# Nanobody substitutions against the Trichomonas vaginalis KilA-N domain-containing protein

Target, the KilA-N domain-containing protein: MEKKLHAKDEVMKAKDKSIQKRIPRSVPKGKEKNYKYMIYTEEMENEEDRDMVMLHLVRRNNKSFYDLAKIYKSDRNWFYRENLPISMTPNEDVKQIVQDTLPQTHYDMKGCTILTFKEDLPLLKEKITEYFDNFKQVE

Starting nanobody, numbered sequentially along the chain: QVQLQESGGGLVQAGGSLRLSCAASGNISFTPLMGWYRQAPGKEREFVAGIMQGRTRGADSVKGRFTISRDNAKNTVYLQMNSLKPEDTAVYYCAARSLFTNRSYWGQGTQVTVSS

Here is the predicted structure of the unmutated complex.
Amino acid sequence: MEKKLHAKDEVMKAKDKSIQKRIPRSVPKGKEKNYKYMIYTEEMENEEDRDMVMLHLVRRNNKSFYDLAKIYKSDRNWFYRENLPISMTPNEDVKQIVQDTLPQTHYDMKGCTILTFKEDLPLLKEKITEYFDNFKQVE
Amino acid sequence: QVQLQESGGGLVQAGGSLRLSCAASGNISFTPLMGWYRQAPGKEREFVAGIMQGRTRGADSVKGRFTISRDNAKNTVYLQMNSLKPEDTAVYYCAARSLFTNRSYWGQGTQVTVSS
């Protein structure tokens, strides 16, 4: 992972929508949309395990996401969202989605890592995408 | 750290059966993937059977003859070997995979010898 990325100010990408839109009278603390979320993959080391995959769950603010730039730009980037409020709990919610979607024999998880089968990834991505697309945002 | 201790190996005649055990201790909450490998003299170590939660996999050379199972209460994985053949003669190793490091932990191995 690259140690320091000084290249960009992600704030400039929060461009014209906020300018065109009247800012609410107050933005409650914790309602700022300055977090990024990624789920990235890691291949199993051994050939006999190639039907499985590890998913790594990470949330970063805009400033600290530079540590993940190499993974973000690679084929390991499986799921990505940005402009998330700090009030959102994506790691807990994604783990709950896995538990609600798959039989217990199809996964195991510890901390921010999920072991599952590649065959289950399309269904998981569908359910995770649905969660993020339906999340209520504060204007 | 995870420690693995195999047992149950020995000498058996062709057509016989053996049950290998692998007791796991230490920080085993990080090793959901466990399995058995074997190495015959002069050959590379090869996969025999694996288990994740309750889903099992086995090498084609042993399907129908070997069954892997796990007792979570005892933190022990078993390999039931039936219809043994001389070509099954090998040192059998228990392995566990870490979710944190994607590293394998290995036992010391147990000798299985199948005489014709």

All structures and outcomes described here were computed predictions, and none was measured in an experiment.

## R57N

The predicted verdict on R57N was that it destabilized binding. In the starting design, Arg57 of CDR2 formed salt bridges with target Asp49 and Asp51 and a hydrogen bond to the backbone of target Glu48. The mutant could not be placed reliably on the target, probably because the shorter, neutral asparagine could not pair with this acidic loop in the same way. The starting sequence remained the working design.

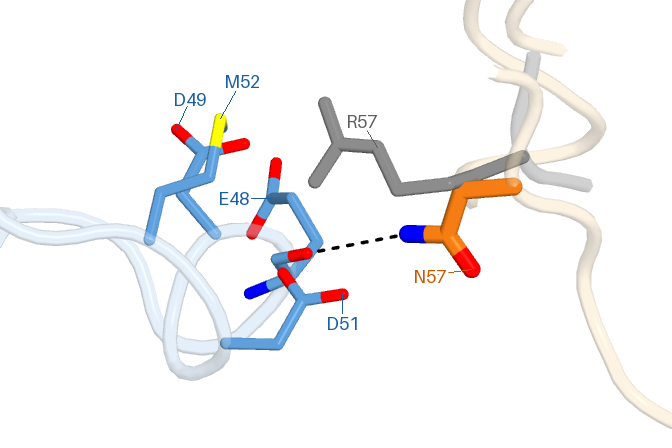
R57N beside target Glu48, Asp49 and Asp51, with the old side chain in gray, the new one in orange and target residues in blue. Dashes in these pictures mark polar contacts in a single prediction; only those that persist from model to model count as bonds in the text.

## R55W/N102I

With R55W/N102I, binding was expected to be poorer. Arg55 in CDR2 had rested against target Phe117 and paired with target Glu119, while Asn102 in CDR3 had touched target Met54 and hydrogen-bonded to the backbone of target Glu43. No dependable binding mode emerged for the mutant. Hydrophobic side chains could not have kept those polar interactions, but the cost could not be assigned to either substitution.

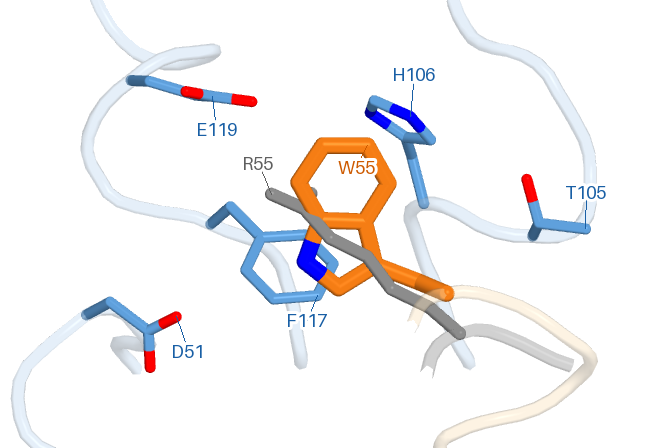
R55W with target His106, Phe117 and Glu119.

## M52F

In the M52F mutant, modelled binding was far stronger than in the working design. The binder's Met52, in CDR2, had lain against the target's Met52, Tyr107, Leu115 and Phe117. Phenylalanine kept these neighbours and added target Asp108, and its broad, rigid ring probably filled the hydrophobic patch better than the flexible methionine.

Nearby, binder Gln53 gained a hydrogen bond to the backbone of target Tyr107, and binder Arg55 traded its salt bridge with target Glu119 for a hydrogen bond to target His106. Binder Leu33 moved from target Met52 to Asp49. M52F was carried forward.

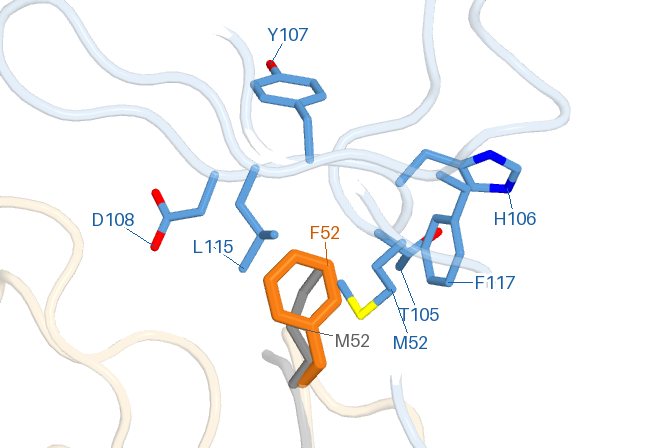
M52F among target Met52, Tyr107, Leu115 and Phe117, with the old binder laid onto the new pose.

## G58Y

Under G58Y, predicted affinity fell. Neither glycine nor tyrosine at this CDR2 position held a lasting contact with the target. Elsewhere, the binder's framework Tyr37 lost a hydrogen bond to target Asn46, and its CDR3 Leu99 lost contact with target Met109 and Thr113. The effect seemed indirect, perhaps because a bulky residue in place of glycine altered the loop.

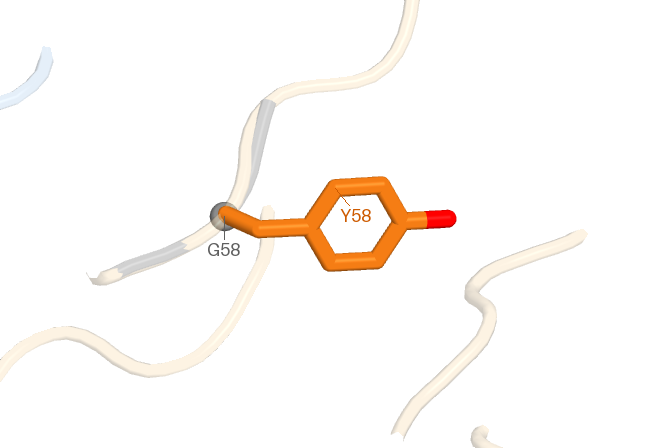
G58Y with the old binder laid onto the new pose and no target residue near enough to be drawn.

## N102M/S104D

Set against the working design, N102M/S104D was predicted to bind far less well. Asn102 in CDR3 had hydrogen-bonded to target Glu42 and touched target Met54, and methionine kept only the Met54 contact. Binder Ser104 had only grazed target Asn46; aspartate formed a hydrogen bond with it, while binder Tyr37 lost its own. Either losing the Glu42 bond or adding negative charge near the acidic loop could have been responsible.

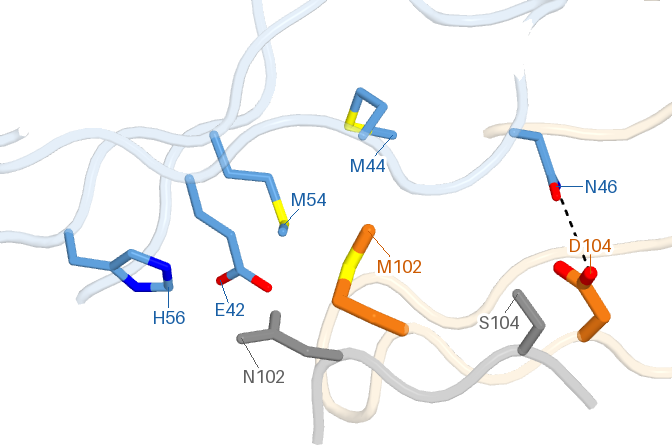
N102M/S104D with target Glu42, Asn46 and Met54.

## G54T/N102R

G54T/N102R was computed to destabilize binding. Gly54 in CDR2 had made no stable contact, and threonine only brushed target Thr105. Arginine at binder position 102 replaced the hydrogen bond to target Glu42 with a salt bridge and stayed against target Met54. However, binder Tyr37 lost its bond to target Asn46, and binder Arg55 came away from target Thr105. A new salt bridge was thus not enough to improve the pair, and the working design was unchanged.

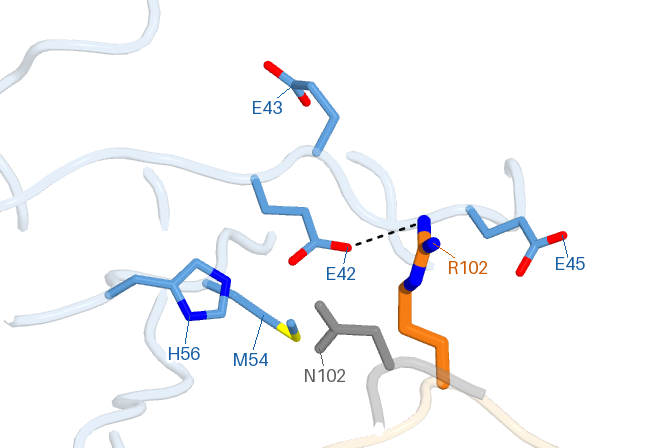
N102R with target Glu42, Glu45 and Met54.

## S98N/N102R

With S98N/N102R, both in CDR3, binding was expected to be better. Ser98 had lightly touched target Met54, and asparagine there found no regular partner. Where Asn102 had hydrogen-bonded to target Glu42, arginine formed salt bridges with both Glu42 and Glu45.

The nanobody also shifted on the target. Its Thr31 gained a hydrogen bond to target Asp108, and its Arg55 and Arg97 gained salt bridges with target Glu119 and Glu48, respectively, while Phe30, Pro32 and Leu33 in CDR1 lost packing contacts. Arginine plausibly suited the glutamates, but it had fared differently alongside G54T, so neither substitution could take the credit alone. Both entered the working design.

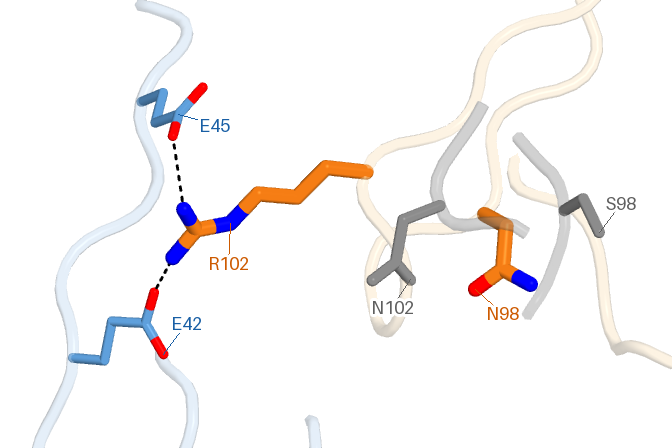
S98N/N102R with target Glu42 and Glu45, the old binder laid onto the new pose.

## Q53S

In the Q53S mutant, predicted binding was weaker than in the working design. Gln53 in CDR2 had leaned on target Thr105 and hydrogen-bonded to the backbone of target Tyr107. Serine kept the first contact but was apparently too short for the second. New contacts between binder Thr31 and target Asp108 did not make up the difference.

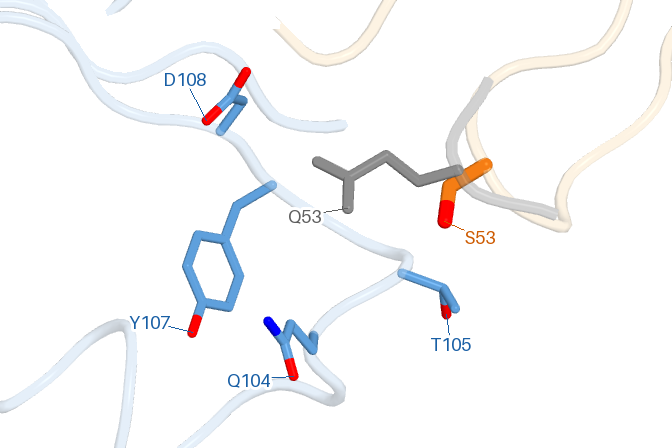
Q53S with target Thr105, Tyr107 and Asp108.

## F52Y/Q53G

Under F52Y/Q53G, modelled affinity dropped sharply. Tyrosine at binder position 52 hydrogen-bonded to target Asp108 and kept Leu115, but gave up the phenylalanine's contacts with target Met52, Tyr107 and Phe117. Glycine at 53 lost the bond to the target's Tyr107 backbone and scarcely reached Thr105. The hydroxyl may have drawn the ring off the hydrophobic patch, although its effect could not be separated from the loss of glutamine.

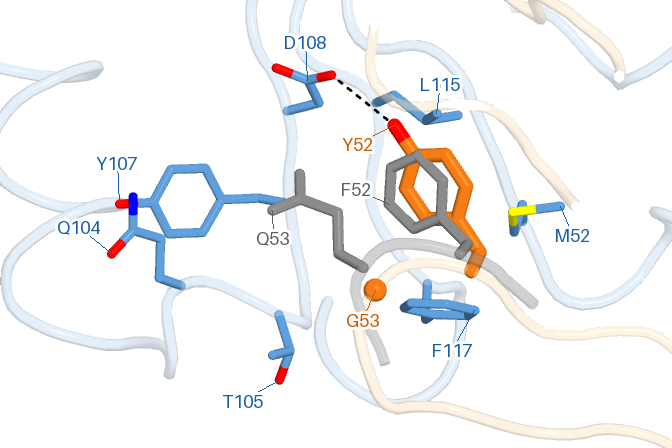
F52Y/Q53G with target Thr105, Tyr107, Asp108, Leu115 and Phe117.

## F100M/R102P

Compared with the working design, F100M/R102P was far inferior in predicted binding. Phe100 in CDR3 had nestled among target Met54, Asp108, Met109, Lys110, Thr113 and Leu115, whereas methionine only skimmed Lys110. Proline at binder position 102 lost the salt bridges to target Glu42 and Glu45 and may also have constrained the loop. The nanobody shifted, regaining its earlier CDR1 packing but losing the bonds its Thr31, Arg55 and Arg97 had acquired. Either substitution could have caused much of the decline.

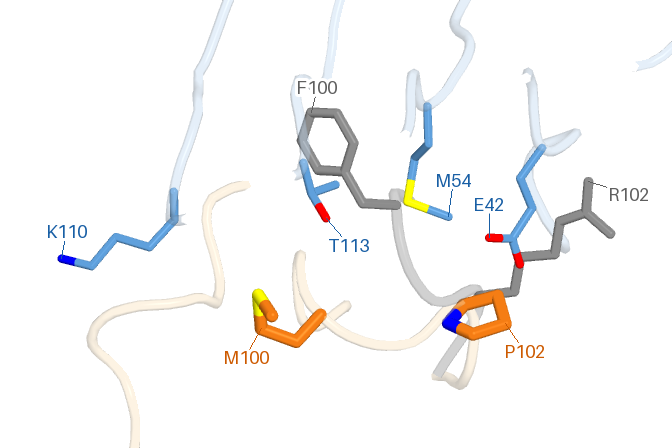
F100M/R102P with target Glu42, Met54, Lys110 and Thr113, the old binder laid onto the new pose.

## L33T

The predicted verdict on L33T was neutral for binding. Leu33 in CDR1 had only a glancing contact with target Asp49, and threonine had no persistent one. Binder Leu99 picked up target Met44, while binder Thr31 lost its bond to target Asp108. Position 33 appeared to contribute little in this pose, and the working design kept leucine.

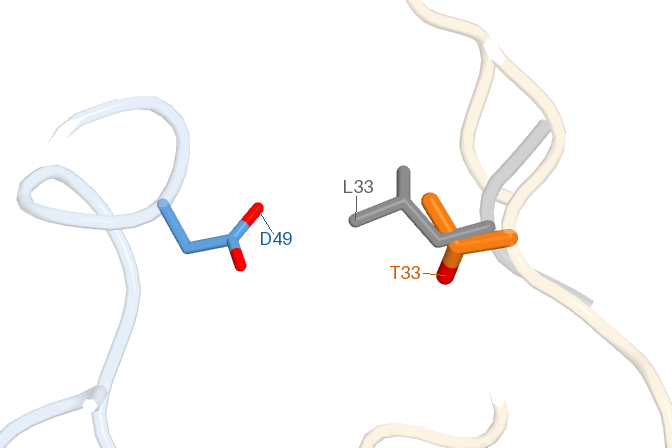
L33T with target Asp49.

## R102L

With R102L, binding was expected to be far poorer. Leucine in CDR3 lost the arginine's salt bridges to target Glu42 and Glu45 and found no replacement. Other contacts went too: binder Thr31 with target Asp108, binder Leu99 with target Met52, and binder Phe100 with target Met54. As a single substitution, this mutant supported a role for Arg102 itself, most likely through its charge and reach.

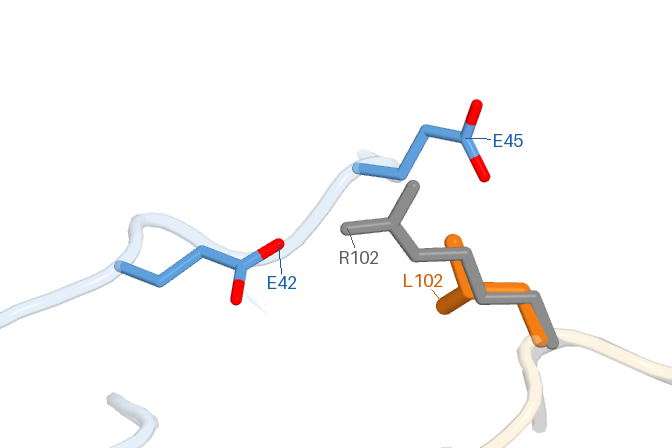
R102L with target Glu42 and Glu45.

## R102G

In the R102G mutant, computed binding was weaker than in the working design. Glycine also gave up the salt bridges to target Glu42 and Glu45, but the rest of the interface held. That may explain why it cost less than leucine, whose nonpolar bulk seemed to unsettle other contacts as well.

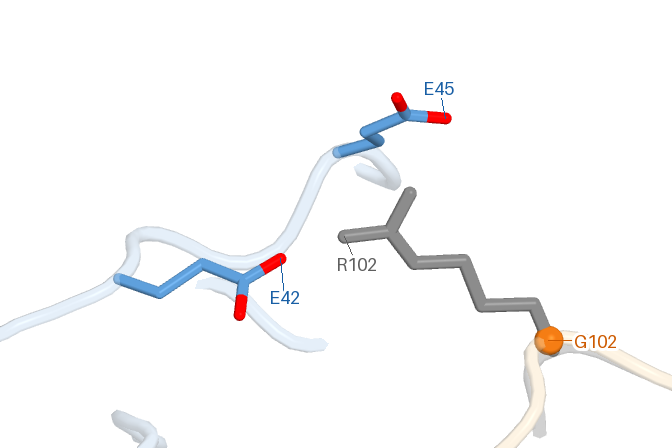
R102G with target Glu42 and Glu45.

## R97E

Under R97E, predicted affinity fell steeply. Arg97 in CDR3 had formed salt bridges with target Glu48 and Asp49, and the mutant gave no trustworthy pose from which to read new contacts. Reversing the charge probably turned attraction to the acidic loop into repulsion.

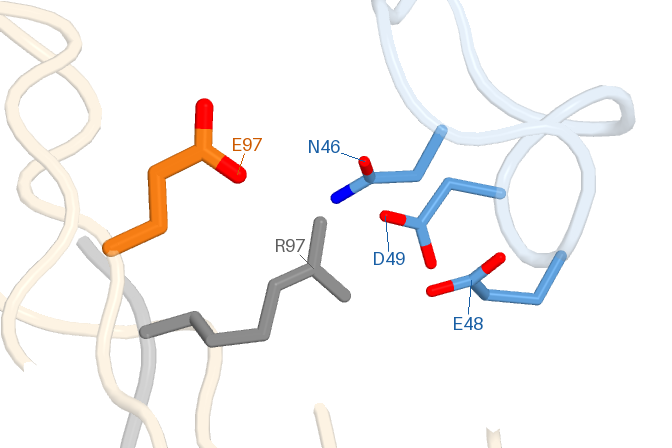
R97E with target Asn46, Glu48 and Asp49.

## P32N

Set against the working design, P32N was superior in predicted binding. Pro32 in CDR1 had held no consistent contact since the shift that came with S98N/N102R. Asparagine hydrogen-bonded to target Asp108 as binder Thr31 let go of it, and binder Leu99 gained contact with target Met44. Unlike proline, asparagine can donate hydrogen bonds, and it may have been better placed for this than Thr31. P32N was carried forward.

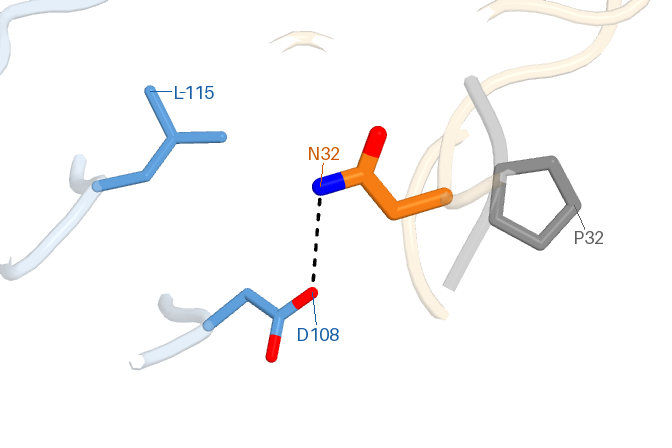
P32N with target Asp108 and Leu115.

## F100L

F100L was predicted to destabilize binding. Leucine in CDR3 kept the phenylalanine's contacts with target Asp108, Met109, Lys110, Thr113 and Leu115, but no longer reached target Met54. Binder Phe52 lost target Asp108, and binder Leu99 moved from target Met44 to Asp49. The smaller side chain, though still hydrophobic, probably filled the site less completely than the ring.

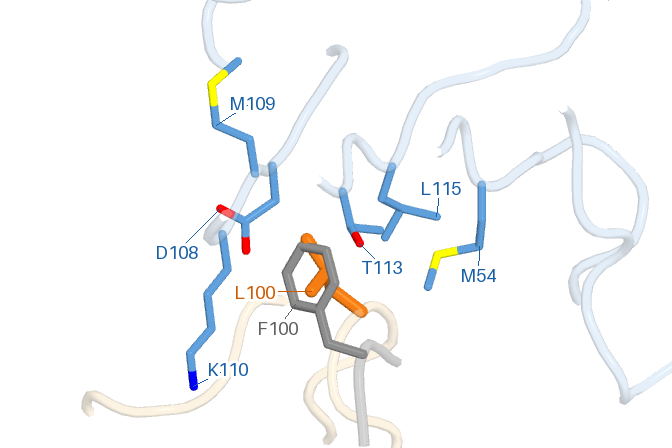
F100L with target Met54, Met109, Lys110, Thr113 and Leu115.

## N32R

With N32R, binding was expected to be poorer. Arginine in CDR1 lay against target Asp108 and replaced the asparagine's hydrogen bond with a salt bridge, while binder Leu99 moved from target Met44 to Asp49. These contacts did not clearly explain the decline. The working design kept asparagine.

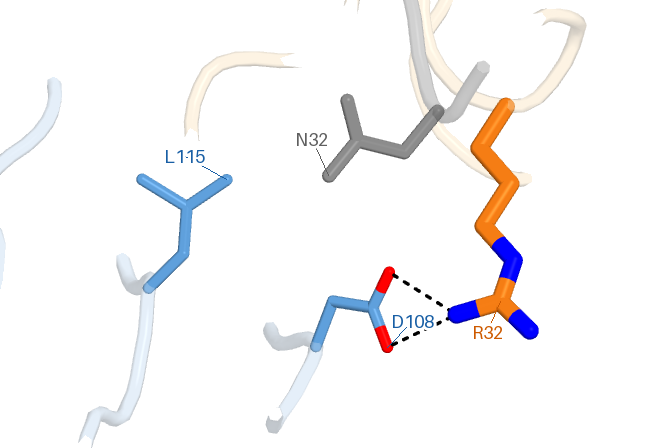
N32R with target Asp108 and Leu115.

## The resulting design and what the target favored

The best design carried P32N/M52F/S98N/N102R. It was predicted to bind far better than the starting nanobody, and its interface was modelled with confidence.

Final sequence: QVQLQESGGGLVQAGGSLRLSCAASGNISFTNLMGWYRQAPGKEREFVAGIFQGRTRGADSVKGRFTISRDNAKNTVYLQMNSLKPEDTAVYYCAARNLFTRRSYWGQGTQVTVSS

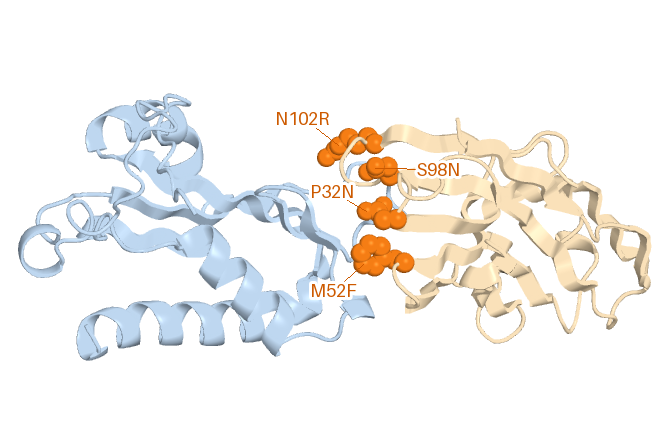
The whole final complex, with the target in pale blue, the binder in pale orange and the side chains that differ from the start as orange spheres.

The predictions favored a binder that met the target's acidic residues with arginines. Binder Arg57 and Arg97 covered target Glu48, Asp49 and Asp51, binder Arg102 paired with target Glu42 and Glu45, and binder Arg55 reached target Glu119. The nanobody's framework Tyr37 and Phe47 also contacted target Glu48, though neither was varied.

On the hydrophobic surface around target Leu115, the predictions favored phenylalanine at binder positions 52 and 100, with binder Leu99 packed alongside. Next to that surface they favored neutral amides: binder Gln53 for the backbone of target Tyr107, and binder Asn32 for target Asp108.

The predictions argued against removing or reversing the charge at binder positions 57, 97 and 102, shrinking Phe100 or Gln53, and putting tyrosine in place of Gly58. Tyrosine at 52 and aspartate at 104 were also suspect, but were seen only in double mutants. Not every acidic residue called for a positive partner, since opposite target Asp108 the predictions preferred asparagine to arginine.